User: The target is ammonia monooxygenase, from bacteria.

Target sequence: MARAKKAKDGYGRAYVRVDCPGCDGPHMLPVHGESRPNWAFNGYYERPTLSPSILVTYNGKDADTPEGCPSVCHSFVTDGRIQFLDDCTHALRGQTVDLPEIEEHSDEA

Starting minibinder: SMSLFEKILKLLKKNGFIIIEAYTRDKKNPEYVYIVAVKKGEYLYTLFIRIDKKDPNKLKVRVMIQTPQ

Advisor: All structures and binding effects here are computed predictions, not laboratory measurements.

User: Binder Arg25 forms a salt bridge and a backbone hydrogen bond with target Asp24. Is the predicted effect of p.Arg25Ser positive, negative, or null?

Advisor: Negative. Serine makes no lasting target contact, probably because it is short and uncharged.

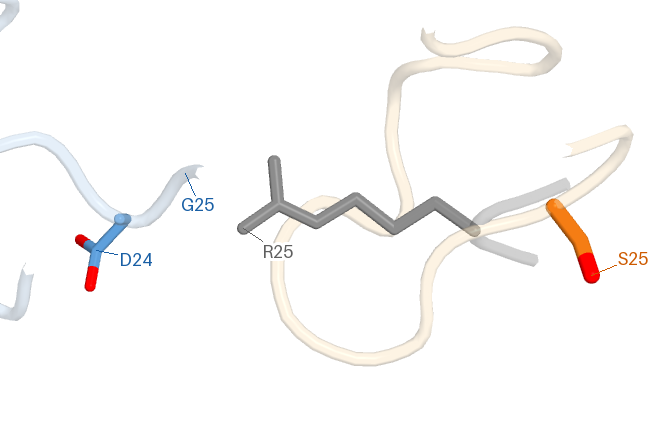
Change p.Arg25Ser near target Asp24 and Gly25, with the old side chain gray, the new one orange and target residues blue. These views use one predicted model apiece and draw its polar contacts as dashes; the text follows the consensus of the predictions, so the two can differ.

User: Binder Glu21 pairs with target Lys5 and Arg17 and touches Met28; binder Arg62 lies against target Tyr58 and Cys69. Does p.Glu21Gly with p.Arg62Tyr improve predicted binding?

Advisor: No, it is a regression. Glycine loses both salt bridges, while tyrosine keeps arginine's partners and adds target Thr65, Pro66 and Pro70. Either change could be responsible.

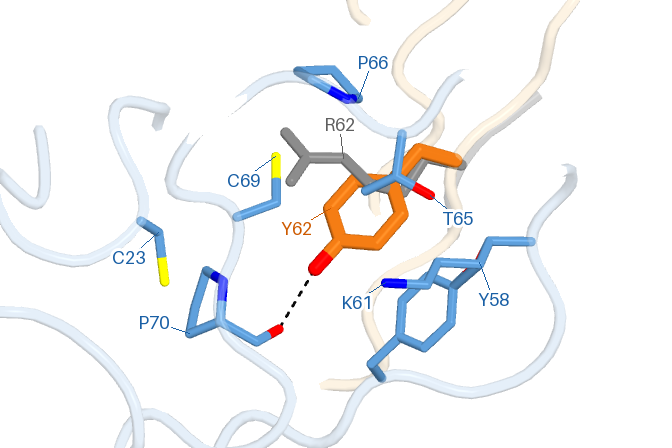
Change p.Arg62Tyr near target Tyr58, Pro66 and Cys69.

User: Binder Tyr23 touches target His105, and binder Pro68 rests on target Pro37, Trp39 and Pro52. How does modelled binding shift with p.Tyr23Phe and p.Pro68Glu?

Advisor: Downward. Phenylalanine moves to target Asp107. Glutamate keeps proline's neighbors and bonds to target Arg36 and Asn38, but its charge may suit those nonpolar rings poorly.

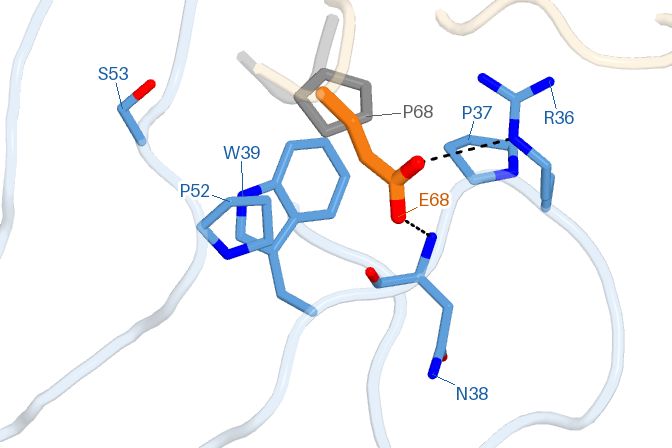
Change p.Pro68Glu near target Arg36, Pro37, Trp39 and Pro52.

User: Binder Glu21 has its two salt bridges, and binder Thr67 hydrogen-bonds to target Leu55's backbone. Are p.Glu21Lys and p.Thr67Ser together a predicted gain, loss, or wash?

Advisor: A wash. Serine keeps the backbone pairing, and lysine trades the bridges for contact with target Asp107. Those bridges appear dispensable, though new bonds elsewhere to target Asp24 may compensate.

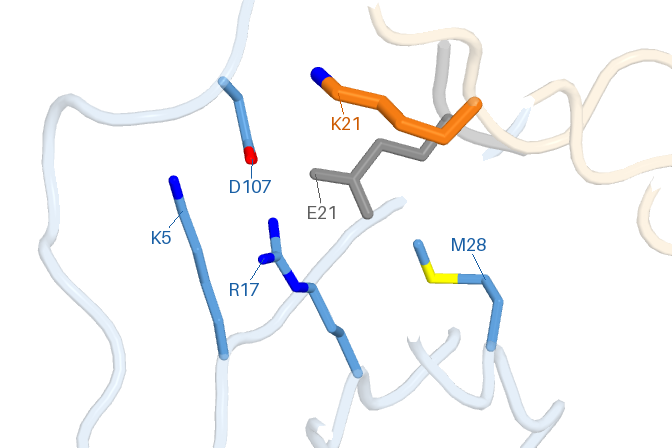
Change p.Glu21Lys near target Lys5, Arg17, Met28 and Asp107.

User: Binder Lys60 makes a salt bridge with target Asp64. What is the computed effect of p.Lys60Asn?

Advisor: Essentially null. Asparagine has no stable partner, suggesting the bridge contributes little.

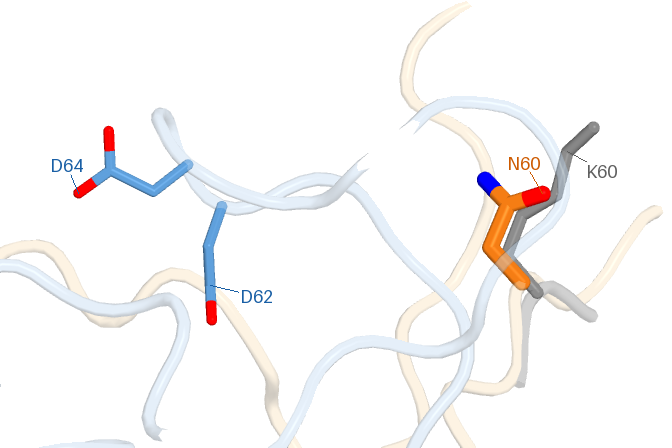
Change p.Lys60Asn near target Asp62 and Asp64.

User: Binder Leu44 nestles against target Pro30, Pro37 and Trp39. Is p.Leu44Gln, with p.Lys60Arg at that Asp64 bridge, a predicted improvement?

Advisor: No, a regression. Arginine preserves the bridge, but glutamine leaves the three rings and hydrogen-bonds to target Met28's backbone. Lost hydrophobic packing is the likelier cause.

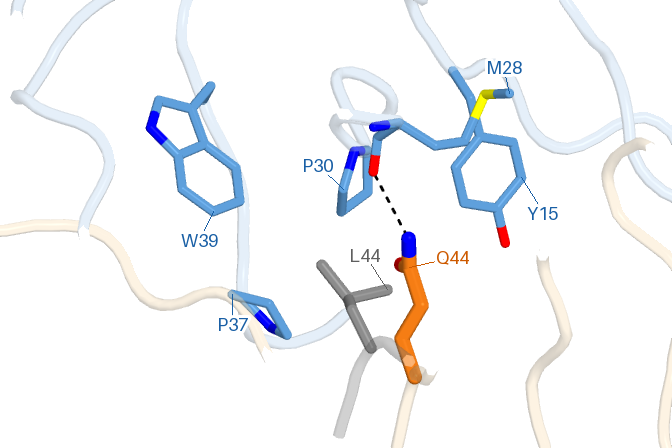
Change p.Leu44Gln near target Met28, Pro30, Pro37 and Trp39.

User: Binder Arg25 holds target Asp24, and binder Leu44 meets those rings. Does predicted binding shift with p.Arg25Lys and p.Leu44Ile?

Advisor: Not appreciably. Lysine pairs with target Glu103 instead, and isoleucine retains only Pro30. Binder Gln66 picks up target Trp39 and Val56, perhaps offsetting the losses.

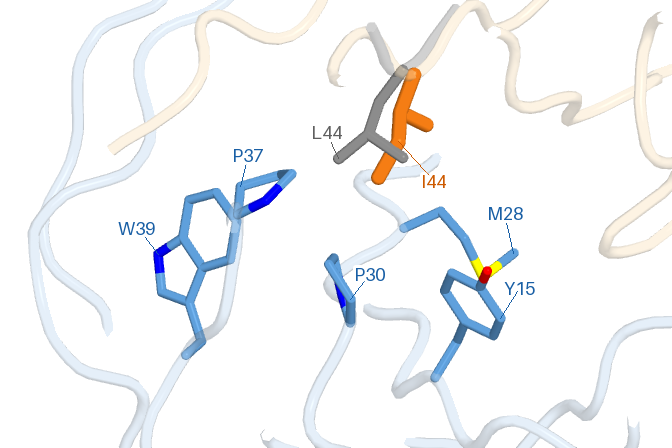
Change p.Leu44Ile near target Pro30, Pro37 and Trp39.

User: Binder Thr24 grazes target Glu108; binder Gln66 touches target His27 and hydrogen-bonds to Met28's backbone. For p.Thr24Ile with p.Gln66Glu, is the prediction gain, loss, or wash?

Advisor: Gain, making this the best design so far. Isoleucine only brushes target Asp107, whereas glutamate hydrogen-bonds to His27 and contacts target Val56. A carboxylate is a good partner for histidine, which may explain the gain, though neither change is isolated.

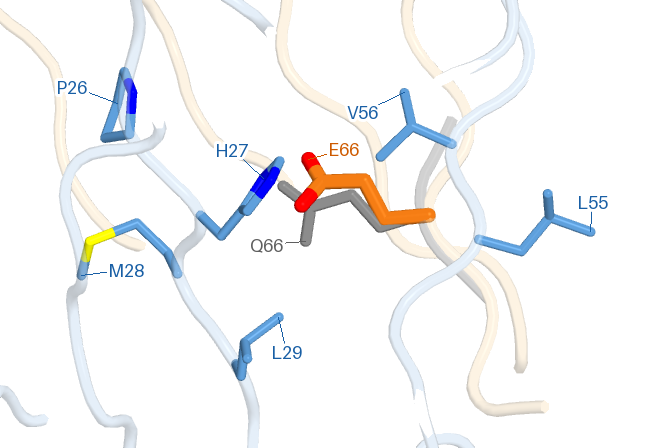
Change p.Gln66Glu near target His27, Met28 and Val56.

User: On that new background, binder Asn29 skims target Asp24. Is the modelled effect of p.Asn29His positive, negative, or null?

Advisor: Null. Histidine forms no lasting contact, so this loop position seems peripheral.

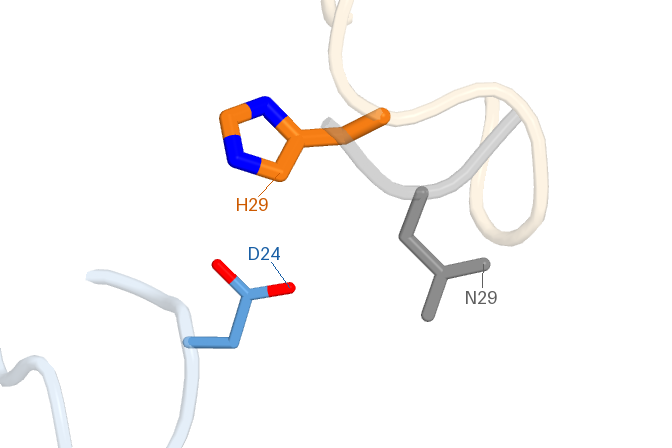
Change p.Asn29His near target Asp24.

User: Binder Ile18 lies against target Asp9 and Tyr11, while binder Pro30 has no regular partner. Do p.Ile18Thr and p.Pro30Gly improve predicted binding?

Advisor: Yes, and both are carried forward. Threonine keeps the same neighbors, glycine gains none, and hydrogen bonds around target Asn59 rearrange. A more polar residue beside Asp9 or a looser binder loop might help, but the contacts don't settle it.

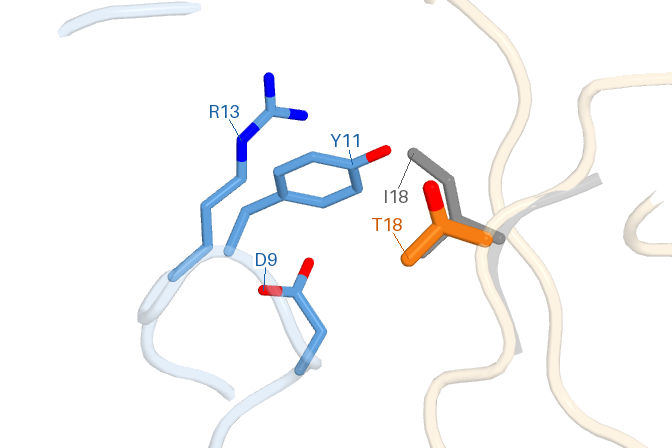
Change p.Ile18Thr near target Asp9, Tyr11 and Arg13.

User: Binder Leu44 still meets its three rings, and binder Ile65 pairs backbones with target Thr57. How does computed binding shift with p.Leu44Ala and p.Ile65Val?

Advisor: Sharply downward. Valine keeps the pairing, but alanine loses all three contacts. Leaving that hydrophobic patch uncovered is the probable cost.

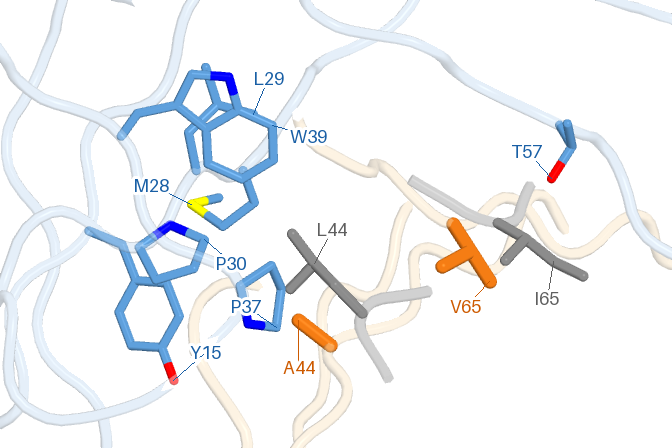
Changes p.Leu44Ala and p.Ile65Val near target Pro30, Pro37, Trp39 and Thr57.

User: Binder Lys39 sits near the like-charged target Arg13; binder Arg62 touches target Tyr58 and bonds to Asn59's backbone. Are p.Lys39Asp and p.Arg62Tyr a predicted gain, loss, or wash?

Advisor: A large loss. Aspartate hydrogen-bonds to target Tyr15 but approaches target Asp9, swapping one possible repulsion for another. Tyrosine leaves Tyr58 for target Gly60 and Lys61. Both variants containing Tyr62 fare worse, which casts suspicion on it without isolating it.

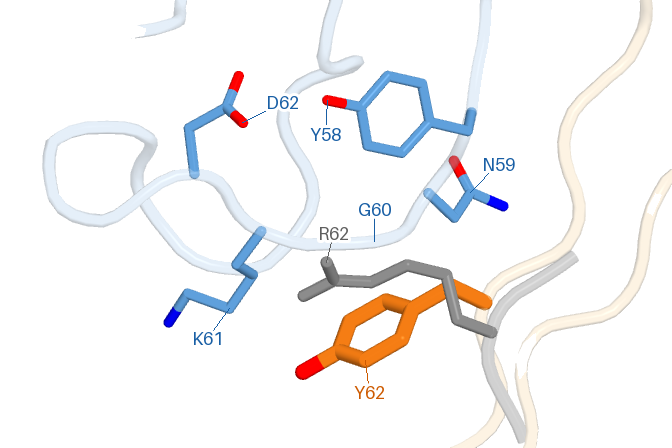
Change p.Arg62Tyr near target Tyr58, Asn59, Gly60 and Lys61.

User: Binder Glu66 bonds to target His27 and touches Val56, while binder Leu44 covers the rings. What is the predicted effect of p.Leu44Ile with p.Glu66Gln?

Advisor: Strongly negative. Isoleucine reaches only target Met28 and Pro30, and glutamine exchanges His27 for Met28's backbone. Ile44 was tolerated earlier, so losing the glutamate plausibly matters, although the background differs.

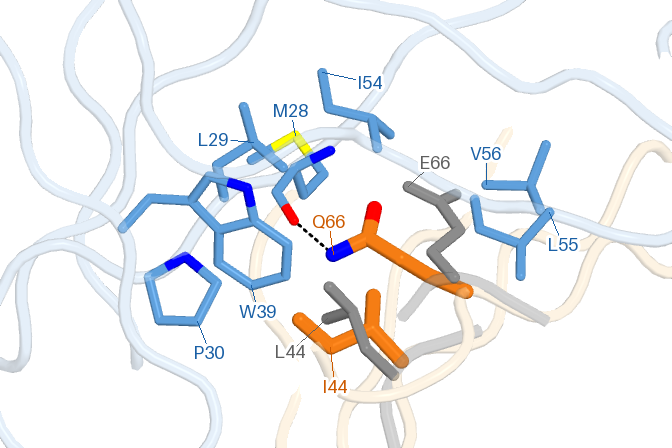
Changes p.Glu66Gln and p.Leu44Ile near target Met28, Pro30, Trp39 and Val56.

User: Binder Leu59, in a loop, has no consistent target contact. Does p.Leu59Phe improve modelled binding?

Advisor: No, it is neither better nor worse. Phenylalanine also finds no partner, presumably being too far away.

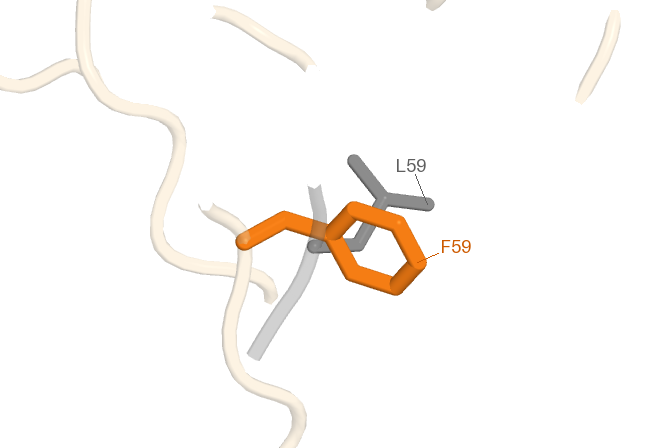
Change p.Leu59Phe, with no target residue close enough to draw.

User: Binder Ala37, in the second strand, rests against target Met28. How does predicted binding shift with p.Ala37Gly?

Advisor: Upward, giving a new best design so far. Glycine scarcely meets Met28, but binder Leu44 gains target Leu29, binder Thr46 gains target Pro26, and binder Glu21 regains target Lys5. Removing the methyl group may let the surfaces settle closer.

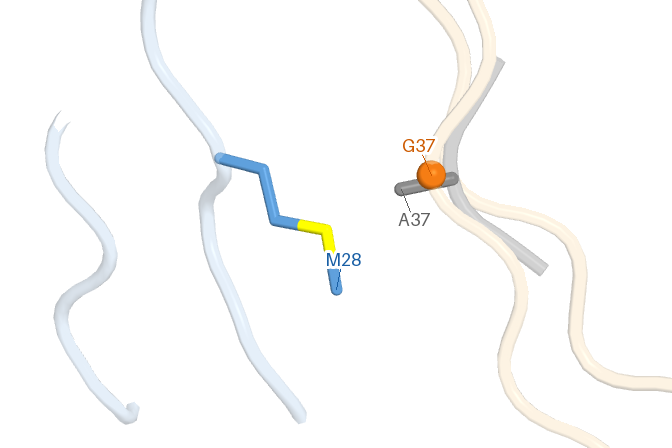
Change p.Ala37Gly near target Met28.

User: Binder Val63 lightly touches target Thr57, Tyr58 and Asn59. Is p.Val63Thr a computed gain, loss, or wash?

Advisor: A wash, so valine stays. Threonine pairs backbones with Asn59, while binder Tyr23 loses target Arg17; the effects may cancel.

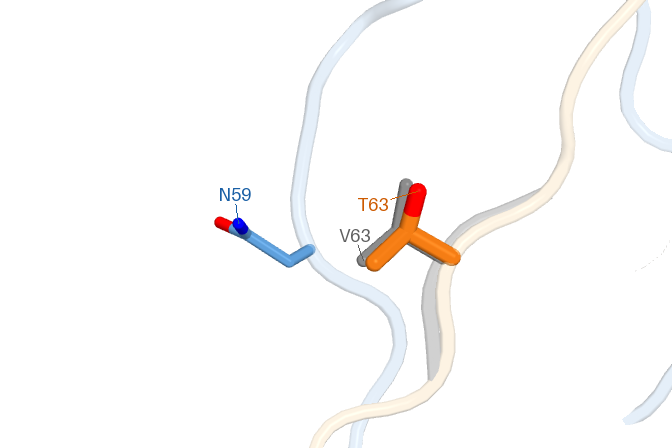
Change p.Val63Thr near target Asn59.

User: Which design is best overall?

Advisor: The one carrying p.Ile18Thr, p.Thr24Ile, p.Pro30Gly, p.Ala37Gly and p.Gln66Glu, which is predicted to bind far better than the start.

Final sequence: SMSLFEKILKLLKKNGFTIIEAYIRDKKNGEYVYIVGVKKGEYLYTLFIRIDKKDPNKLKVRVMIETPQ

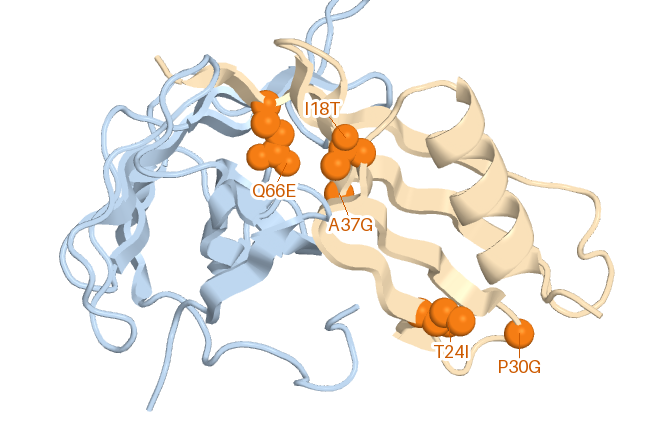
The final complex, with the target pale blue, the binder pale orange and side chains that differ from the start as orange spheres.

User: What does this target want from a binder?

Advisor: The predictions favor a binder strand whose backbone, at Ile65 and Thr67, pairs with target Thr57 and Leu55. Around it, they favor Glu66 facing target His27, Leu44 and Pro68 covering the hydrophobic patch at target Pro37 and Trp39, and Arg62 against target Tyr58. They also favor a long positive side chain at binder position 25, near target Asp24, and glycine at 37, opposite target Met28. Thr18, Ile24 and Gly30 come from successful pairs, so their individual worth is uncertain.

Binder positions 29, 59, 60 and 63 tolerate the substitutions tried. The predictions argue against serine at 25 and, less firmly because these changes come in pairs, against small or polar residues at 44, tyrosine at 62, aspartate at 39, glutamate at 68 and a return to glutamine at 66.